# Substitutions in an antibody Fv against an anti-sigma factor antagonist

The target is an anti-sigma factor antagonist from Actinomycetota.

Target sequence: MSFTTKVHTDDGVVTIRLTGELDSRSAPSLNEIIVEATESTVRRLVLLAEDLTYMSSAGLRCLVFAHQKLGRGVDIVLVGATPEVAETIRLTGFDRSLVMQGATER

Starting Fv, numbered sequentially along each chain: VH: EVQLVESGAEVKKPGSSVKVSCKASGGTFNIYAISWVRQAPGQGLEWMGRIMPGGGATRYAQKFQGRVTITADESTSTAYMELSSLRSEDTAVYYCARPDDKLGDNALGYWGQGTTVTVSS VL: QSALTQPASVSGSLGQSVTISCTGTSSEVGHRFVVSWYQQHPGKAPNLMIYDTDRPSGVSNRFSGSKSGNTASLTISGLQAEDEADYYCSSQGKKLTLVFGGGTKLTVL

Co-folded model of the target and the binder:
């Protein structure tokens, strides 16, 4: 399954649409995209996850890396995660570092 | 380079507890899950559980639920595994391990040297 | 938790190829059945050889991984004396748990 992103930046809000499977093969590309998109001042990082069908631990580490890079003054918002992706995040404890919207709780 | 160094061998009596330490160096500590894996003499590898140090979230194998406690101290980059109510069948080498930098959590790329725990009366 | 089944032993002659299988239960089968392989020499910690079908940096290209259905395979080509060891497969279980297969003793003849 291919992994694709679409990036939009407006007034310090970086929005990234995630499509497909985020695993050890695709995680490096997402990491590069986040690094590039957040070189300038960022107020918020929004990850649109409605079409994110799978996320492995290697993929989750990209989100942890983004959290560390951006610091505590920048919200990371995850929108529309599937129940399976949301559960993975909660089981690792990283849901405490993210704002999750539209996800099915489990 | 990433290294995991475990505490020294232990001899314990049945019914007691053991706490093994695993000090990590050479990499980022808080974003890689630390797993504990044991191996009884002549037997296979057995996953006991893991901790995500950067939030303390733990998962345990069902077999060890209720007897194992895994913790981490970010300030010293050290993980701990405590096994209580020891029995003779808990005699084993106990390894800590963490994932390769770029792979998933079941790709344990770095291992401690192993800690021998002997349980005998 | 799901069991992973490996043969107890396999053997091969120097220079030949050997394949070690790892079979998961139906609950582990699918696009996300991802198996890692470890080599362990006596008295040593396990060493990661393969993740899914990928070879970590520093691992000889004589080692390769493949999968079909609910079975993963480790193939060692050009068998050498130092390949004699125990080999374990591992997969991620439910809720971020991890499971190992029972192990396979490889004898090099």

All structures, and all gains, losses and ties in binding, are computed estimates rather than measurements.

## 1. Heavy-chain N30→L

Following heavy-chain N30→L, the complex shows severely impaired predicted binding relative to the parent (the best design so far, here the starting Fv). In CDR-H1, N30 only grazes target Q68. Leucine removes its polar amide, but the variant has no reliable pose, and so faint a contact does not explain so large a loss.

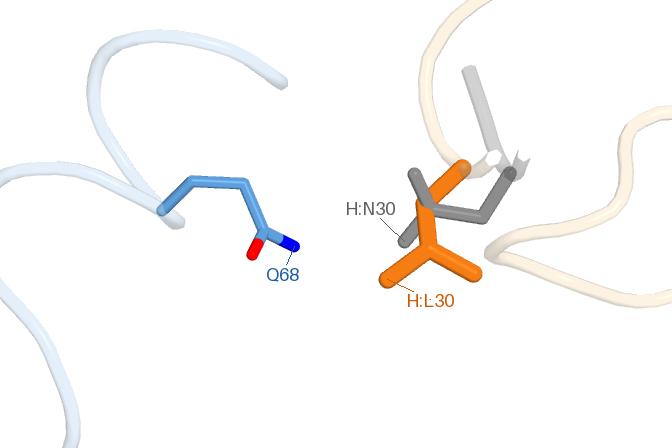
Heavy-chain N30→L beside target Q68, with the old side chain in gray, the new one in orange and the target in blue. The close-ups each come from a single predicted structure, whose polar contacts are dashed; the discussion ignores those that don't recur across predictions.

## 2. Light-chain Y51→L

With light-chain Y51→L, the Fv is predicted to bind far more weakly than the parent. This framework tyrosine makes only marginal contact with target S24, and the leucine variant cannot be placed with confidence. The ring may support the neighboring loops, although the contacts do not establish this.

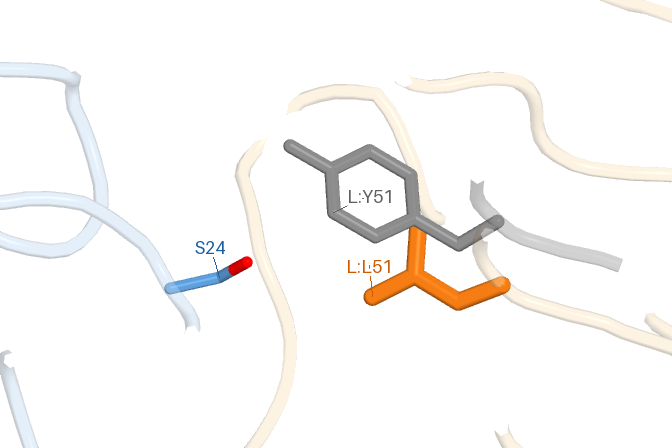
Light-chain Y51→L beside target S24.

## 3. Heavy-chain Y32→D + A57→S + light-chain D54→T

The computed outcome of heavy-chain Y32→D + A57→S + light-chain D54→T is strongly negative for binding. In the parent, heavy-chain Y32 (CDR-H1) lies against target R61, heavy-chain A57 (CDR-H2) rests on target T92, and light-chain D54 (CDR-L2) brushes target R25. No dependable pose emerges for the variant. Losing the ring beside the arginine is a plausible cause, but the three effects cannot be separated.

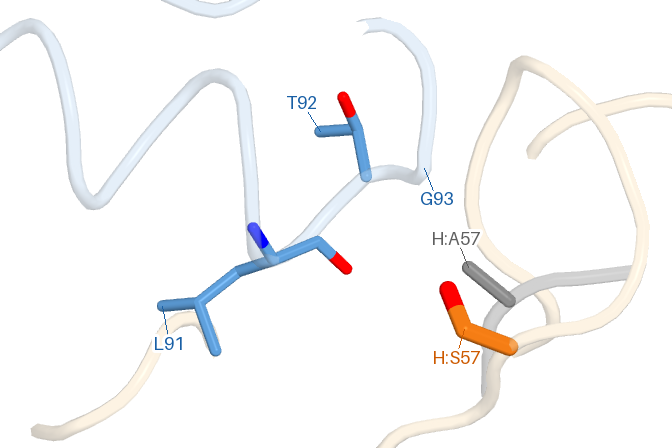
Heavy-chain A57→S, laid onto the parent's pose, with target L91, T92 and G93.

## 4. Heavy-chain I31→Y

When heavy-chain I31→Y is introduced, predicted affinity falls sharply. In CDR-H1, I31 makes a hydrophobic contact with target V64, whereas the tyrosine variant has no well-defined binding mode. The site may suit a compact aliphatic side chain better than a long aromatic one.

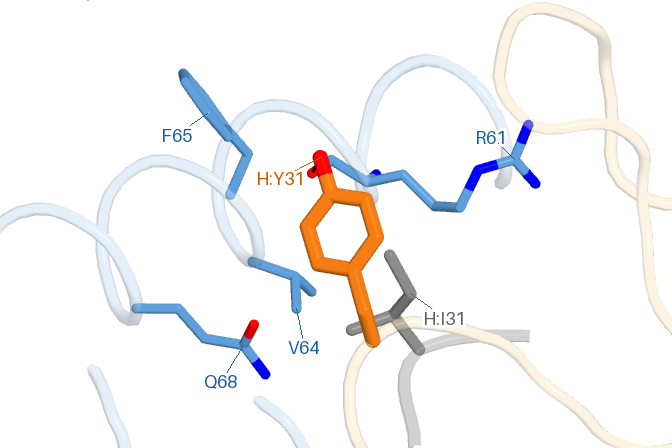
Heavy-chain I31→Y with target R61, V64, F65 and Q68.

## 5. Heavy-chain N30→Q + G55→Q + D105→G

The heavy-chain variant N30→Q + G55→Q + D105→G shows a large loss in predicted affinity. N30 and G55 (CDR-H2) only skim target Q68 and R96, respectively. D105 in CDR-H3 is more engaged: it forms a salt bridge with target R61 and sits against target S57, hydrogen bonding to it through both side chain and backbone. The variant cannot be positioned reliably. Removing the carboxylate is a likely cause, though it is not tested alone. The starting Fv remains the parent.

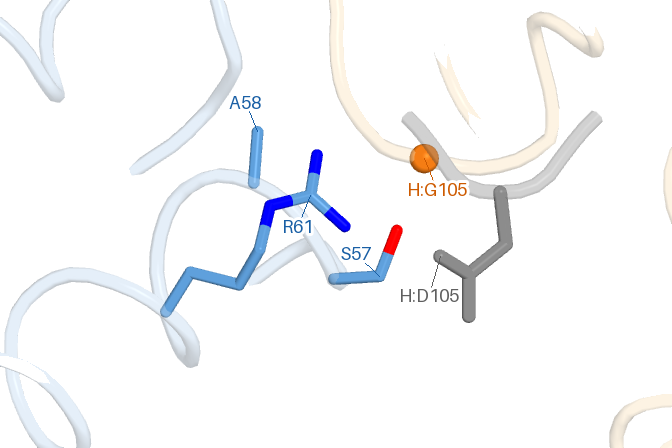
Heavy-chain D105→G, laid onto the parent's pose, with target S57, A58 and R61.

## 6. Heavy-chain M52→F

Following heavy-chain M52→F, the complex shows greatly improved predicted binding. In CDR-H2, methionine scarcely reaches target T92, whereas phenylalanine packs against it. Heavy-chain N30 and I31 also gain packing with target Q68 and R61, respectively. Two hydrogen bonds disappear, from heavy-chain D105 to target S57 and from light-chain R32 to the backbone of target T53. Closer packing appears to outweigh these losses, and the variant becomes the parent.

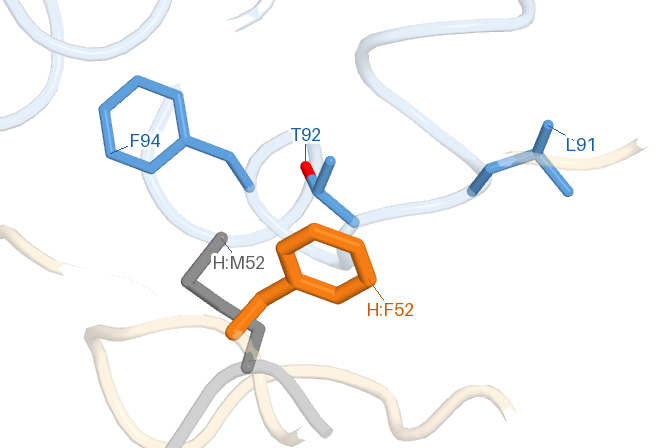
Heavy-chain M52→F with target L91, T92 and F94.

## 7. Heavy-chain G54→I + G55→F + G104→D

Computed against the parent, heavy-chain G54→I + G55→F + G104→D is positive for binding. In CDR-H2, G54 has no persistent contact, while I54 meets target V64 and Q68. F55 keeps the backbone hydrogen bond that G55 makes to target R96 in the parent, and adds packing against target V64, T92, G93 and F94. In CDR-H3, the loosely contacting G104 becomes an aspartate that hydrogen bonds to target S56 and the backbone of target A58.

Elsewhere, light-chain H31 gains a hydrogen bond and packing with target E21, and heavy-chain N30 loses both with target Q68. Covering nonpolar surface and pairing a carboxylate with donors at the start of a helix could each contribute. All three substitutions are carried forward, with no separate credit to any.

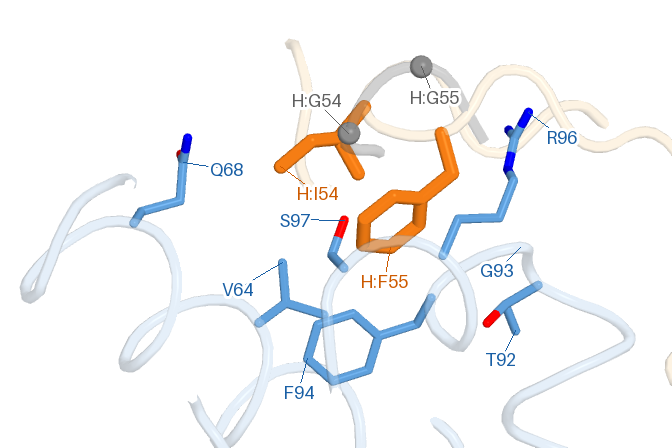
Heavy-chain G54→I + G55→F with target V64, Q68, T92, G93, F94, R96 and S97.

## 8. Heavy-chain I54→Y + F55→Y + A57→Q

When heavy-chain I54→Y + F55→Y + A57→Q is introduced, predicted affinity holds. Y54 retains target V64, leaves Q68, and packs against H67 and F94, with a hydrogen bond to H67. Y55 keeps target G93 and F94 but trades packing on V64 and T92 for R96 and S97, hydrogen bonding to S97 instead of R96. Q57 reaches target G93 as well as T92, while light-chain H31 loses its packing with target E21. The new contacts apparently balance the old, and the parent is kept.

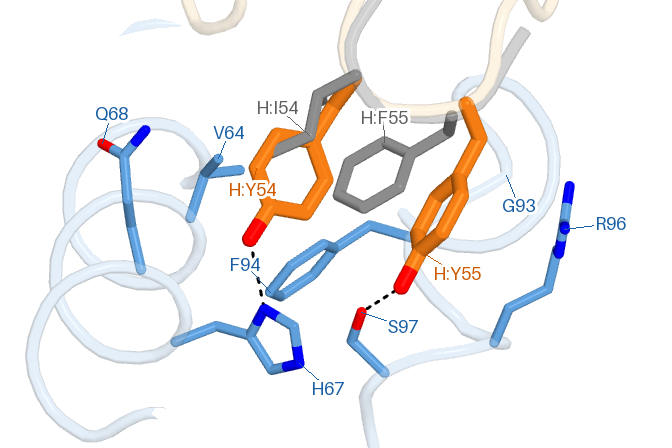
Heavy-chain I54→Y + F55→Y with target V64, H67, Q68, G93, F94, R96 and S97.

## 9. Heavy-chain F52→L

The heavy-chain variant F52→L shows a gain in predicted affinity. Both side chains rest against target T92, so that contact does not require a ring. Heavy-chain N30 regains its hydrogen bond to target Q68, while heavy-chain I54 and R59 lose packing with target Q68 and L91, respectively. Leucine may preserve the contact that the flexible methionine makes poorly, while fitting more easily into the now bulkier CDR-H2. This variant becomes the parent.

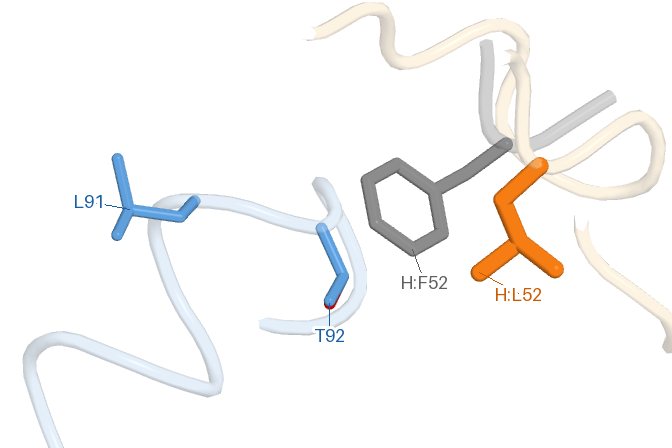
Heavy-chain F52→L with target L91 and T92.

## 10. Heavy-chain I31→W + K102→L + L103→I

Following heavy-chain I31→W + K102→L + L103→I, modelled binding is severely impaired. I31 packs against target R61 and V64; tryptophan keeps V64 but exchanges R61 for F65 and Q68. Heavy-chain N30 also loses its hydrogen bond to target Q68. In CDR-H3, position 102 remains peripheral and position 103 keeps its backbone hydrogen bond to target R61. Together with variant 4, this suggests that aromatic bulk at position 31 is unfavorable, although the other two substitutions may contribute.

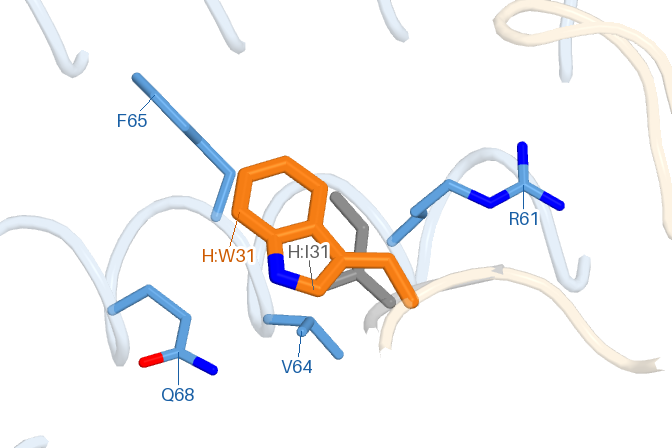
Heavy-chain I31→W with target R61, V64, F65 and Q68.

## 11. Heavy-chain R59→Y

With heavy-chain R59→Y, the Fv is expected to bind about as strongly as the parent. At this CDR-H2 position, arginine and tyrosine both merely brush target L91, so neither the charge nor the ring seems to matter much. The substitution is not retained.

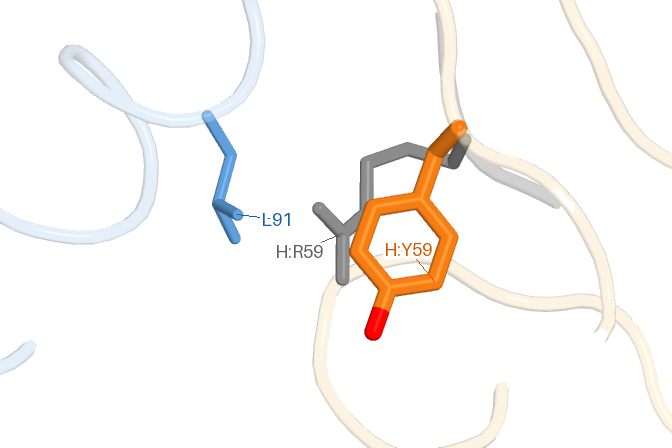
Heavy-chain R59→Y beside target L91.

## 12. Light-chain H31→Y

The computed outcome of light-chain H31→Y is essentially flat for binding. In CDR-L1, histidine hydrogen bonds to target E21 and lies against it, whereas tyrosine makes no lasting target contact. That interaction may be worth little, perhaps because water competes for it. The parent stays unchanged.

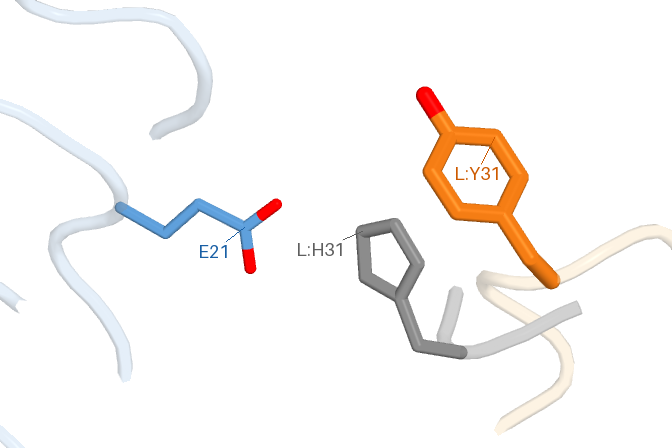
Light-chain H31→Y beside target E21.

## 13. Light-chain R32→H

When light-chain R32→H is introduced, modelled affinity stays about level. In CDR-L1, arginine forms a salt bridge with target E21 and packs against target Y54. Histidine preserves the Y54 contact and engages E21 through a hydrogen bond and packing, while light-chain Y51 gains a hydrogen bond to target S24. These contacts may compensate for the lost ion pair. The parent is kept.

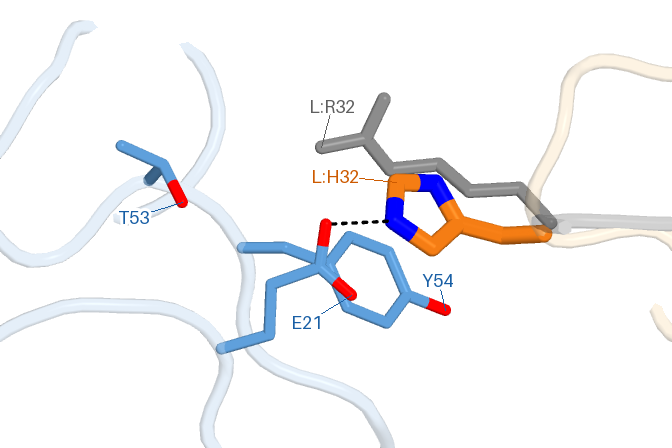
Light-chain R32→H with target E21, T53 and Y54.

## 14. Heavy-chain A57→S

The heavy-chain variant A57→S shows no appreciable change in predicted affinity. Serine sits against target T92 as alanine does and adds a hydrogen bond to its backbone, which may only repay the cost of stripping water from the hydroxyl. The result also points away from this substitution as the cause of the loss in variant 3, although the parent differs. Alanine is retained.

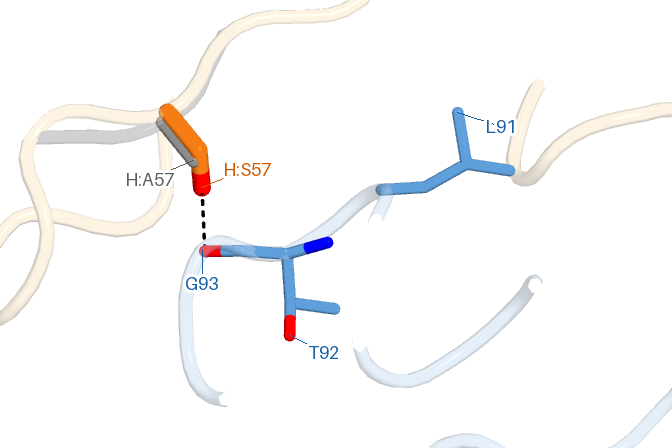
Heavy-chain A57→S with target L91, T92 and G93.

## 15. Heavy-chain N30→S + A57→T + K102→D

Following heavy-chain N30→S + A57→T + K102→D, predicted binding is about unchanged. The shorter S30 loses the hydrogen bond to target Q68, while T57 keeps the packing with target T92 and hydrogen bonds to its backbone. Despite the charge reversal, position 102 still only skirts target S24, A58 and R61. The effects may be small or may cancel, and none of the substitutions is carried forward.

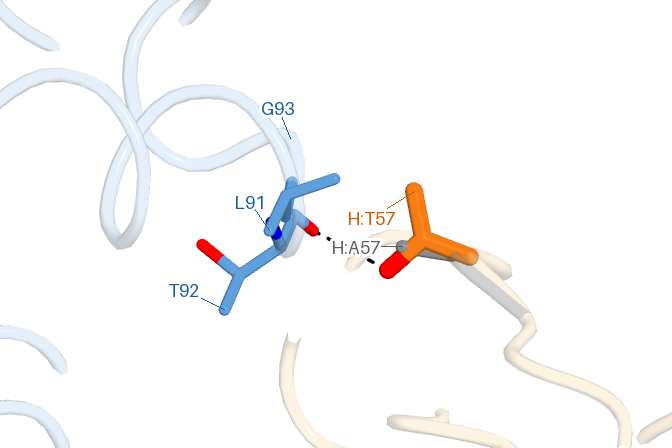
Heavy-chain A57→T with target L91, T92 and G93.

## 16. Heavy-chain Y32→D + L52→G + light-chain K95→Y

With heavy-chain Y32→D + L52→G + light-chain K95→Y, the Fv is predicted to bind far more weakly than the parent. Heavy-chain D32 hardly reaches target R61, where tyrosine packs, and heavy-chain G52 gives up the contact with target T92. In CDR-L3, light-chain Y95 keeps lysine's contact with target L91 and adds E87.

The pose shifts. Heavy-chain R59 now meets target L91, but heavy-chain D104 is pressed against the like-charged target D23. Heavy-chain N30 and D101 lose hydrogen bonds to target Q68 and R61, respectively, and heavy-chain I31 loses its packing with target V64. Removing two packing side chains probably unseats the heavy chain, although no substitution is isolated. The parent is kept.

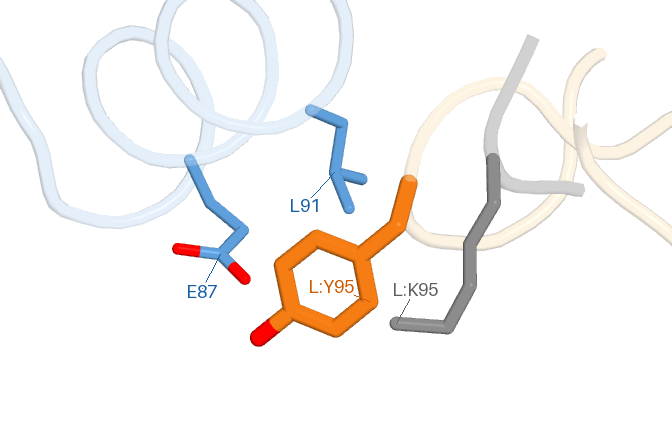
Light-chain K95→Y with target E87 and L91.

## Final design and target preferences

The best design is variant 9, which carries heavy-chain M52→L + G54→I + G55→F + G104→D. Its predicted binding is far better than that of the starting Fv, and its interface is modelled with confidence.

Final sequence: VH: EVQLVESGAEVKKPGSSVKVSCKASGGTFNIYAISWVRQAPGQGLEWMGRILPIFGATRYAQKFQGRVTITADESTSTAYMELSSLRSEDTAVYYCARPDDKLDDNALGYWGQGTTVTVSS VL: QSALTQPASVSGSLGQSVTISCTGTSSEVGHRFVVSWYQQHPGKAPNLMIYDTDRPSGVSNRFSGSKSGNTASLTISGLQAEDEADYYCSSQGKKLTLVFGGGTKLTVL

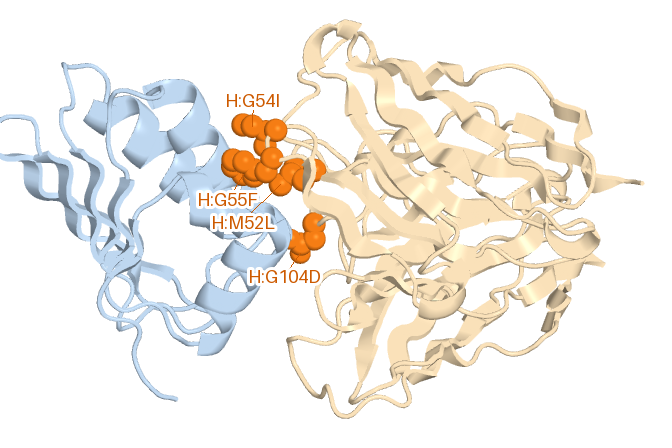
The final complex, with the target in pale blue, the Fv in pale orange and the side chains that differ from the start as orange spheres.

The predictions favor nonpolar heavy-chain side chains over the target surface formed by V64, T92, G93 and F94. Leucine is the best residue tried at position 52, followed by phenylalanine. Positions 54 and 55 are favored with substantial side chains, either isoleucine and phenylalanine or two tyrosines, though these are assessed only in combinations. Beside target R61 and V64, the preferred arrangement retains the compact heavy-chain I31 and the ring of Y32.

Around target S56, S57, A58 and R61, the predictions favor an acidic CDR-H3. Heavy-chain D104 accepts hydrogen bonds at the start of the helix, D105 pairs with target R61, and the backbones of D101 and L103 hold the same arginine. The light chain adds polar contacts with target E21, two aspartates facing target R25 and packing against target L91. Light-chain positions 31 and 32 and heavy-chain positions 57 and 59 tolerate change without predicted gain.

The predictions argue against large aromatics at heavy-chain position 31, and against leucine at heavy-chain position 30 or light-chain position 51. With less certainty, since these occur only in combinations, they also disfavor aspartate at heavy-chain position 32 and glycine at heavy-chain positions 52 and 105.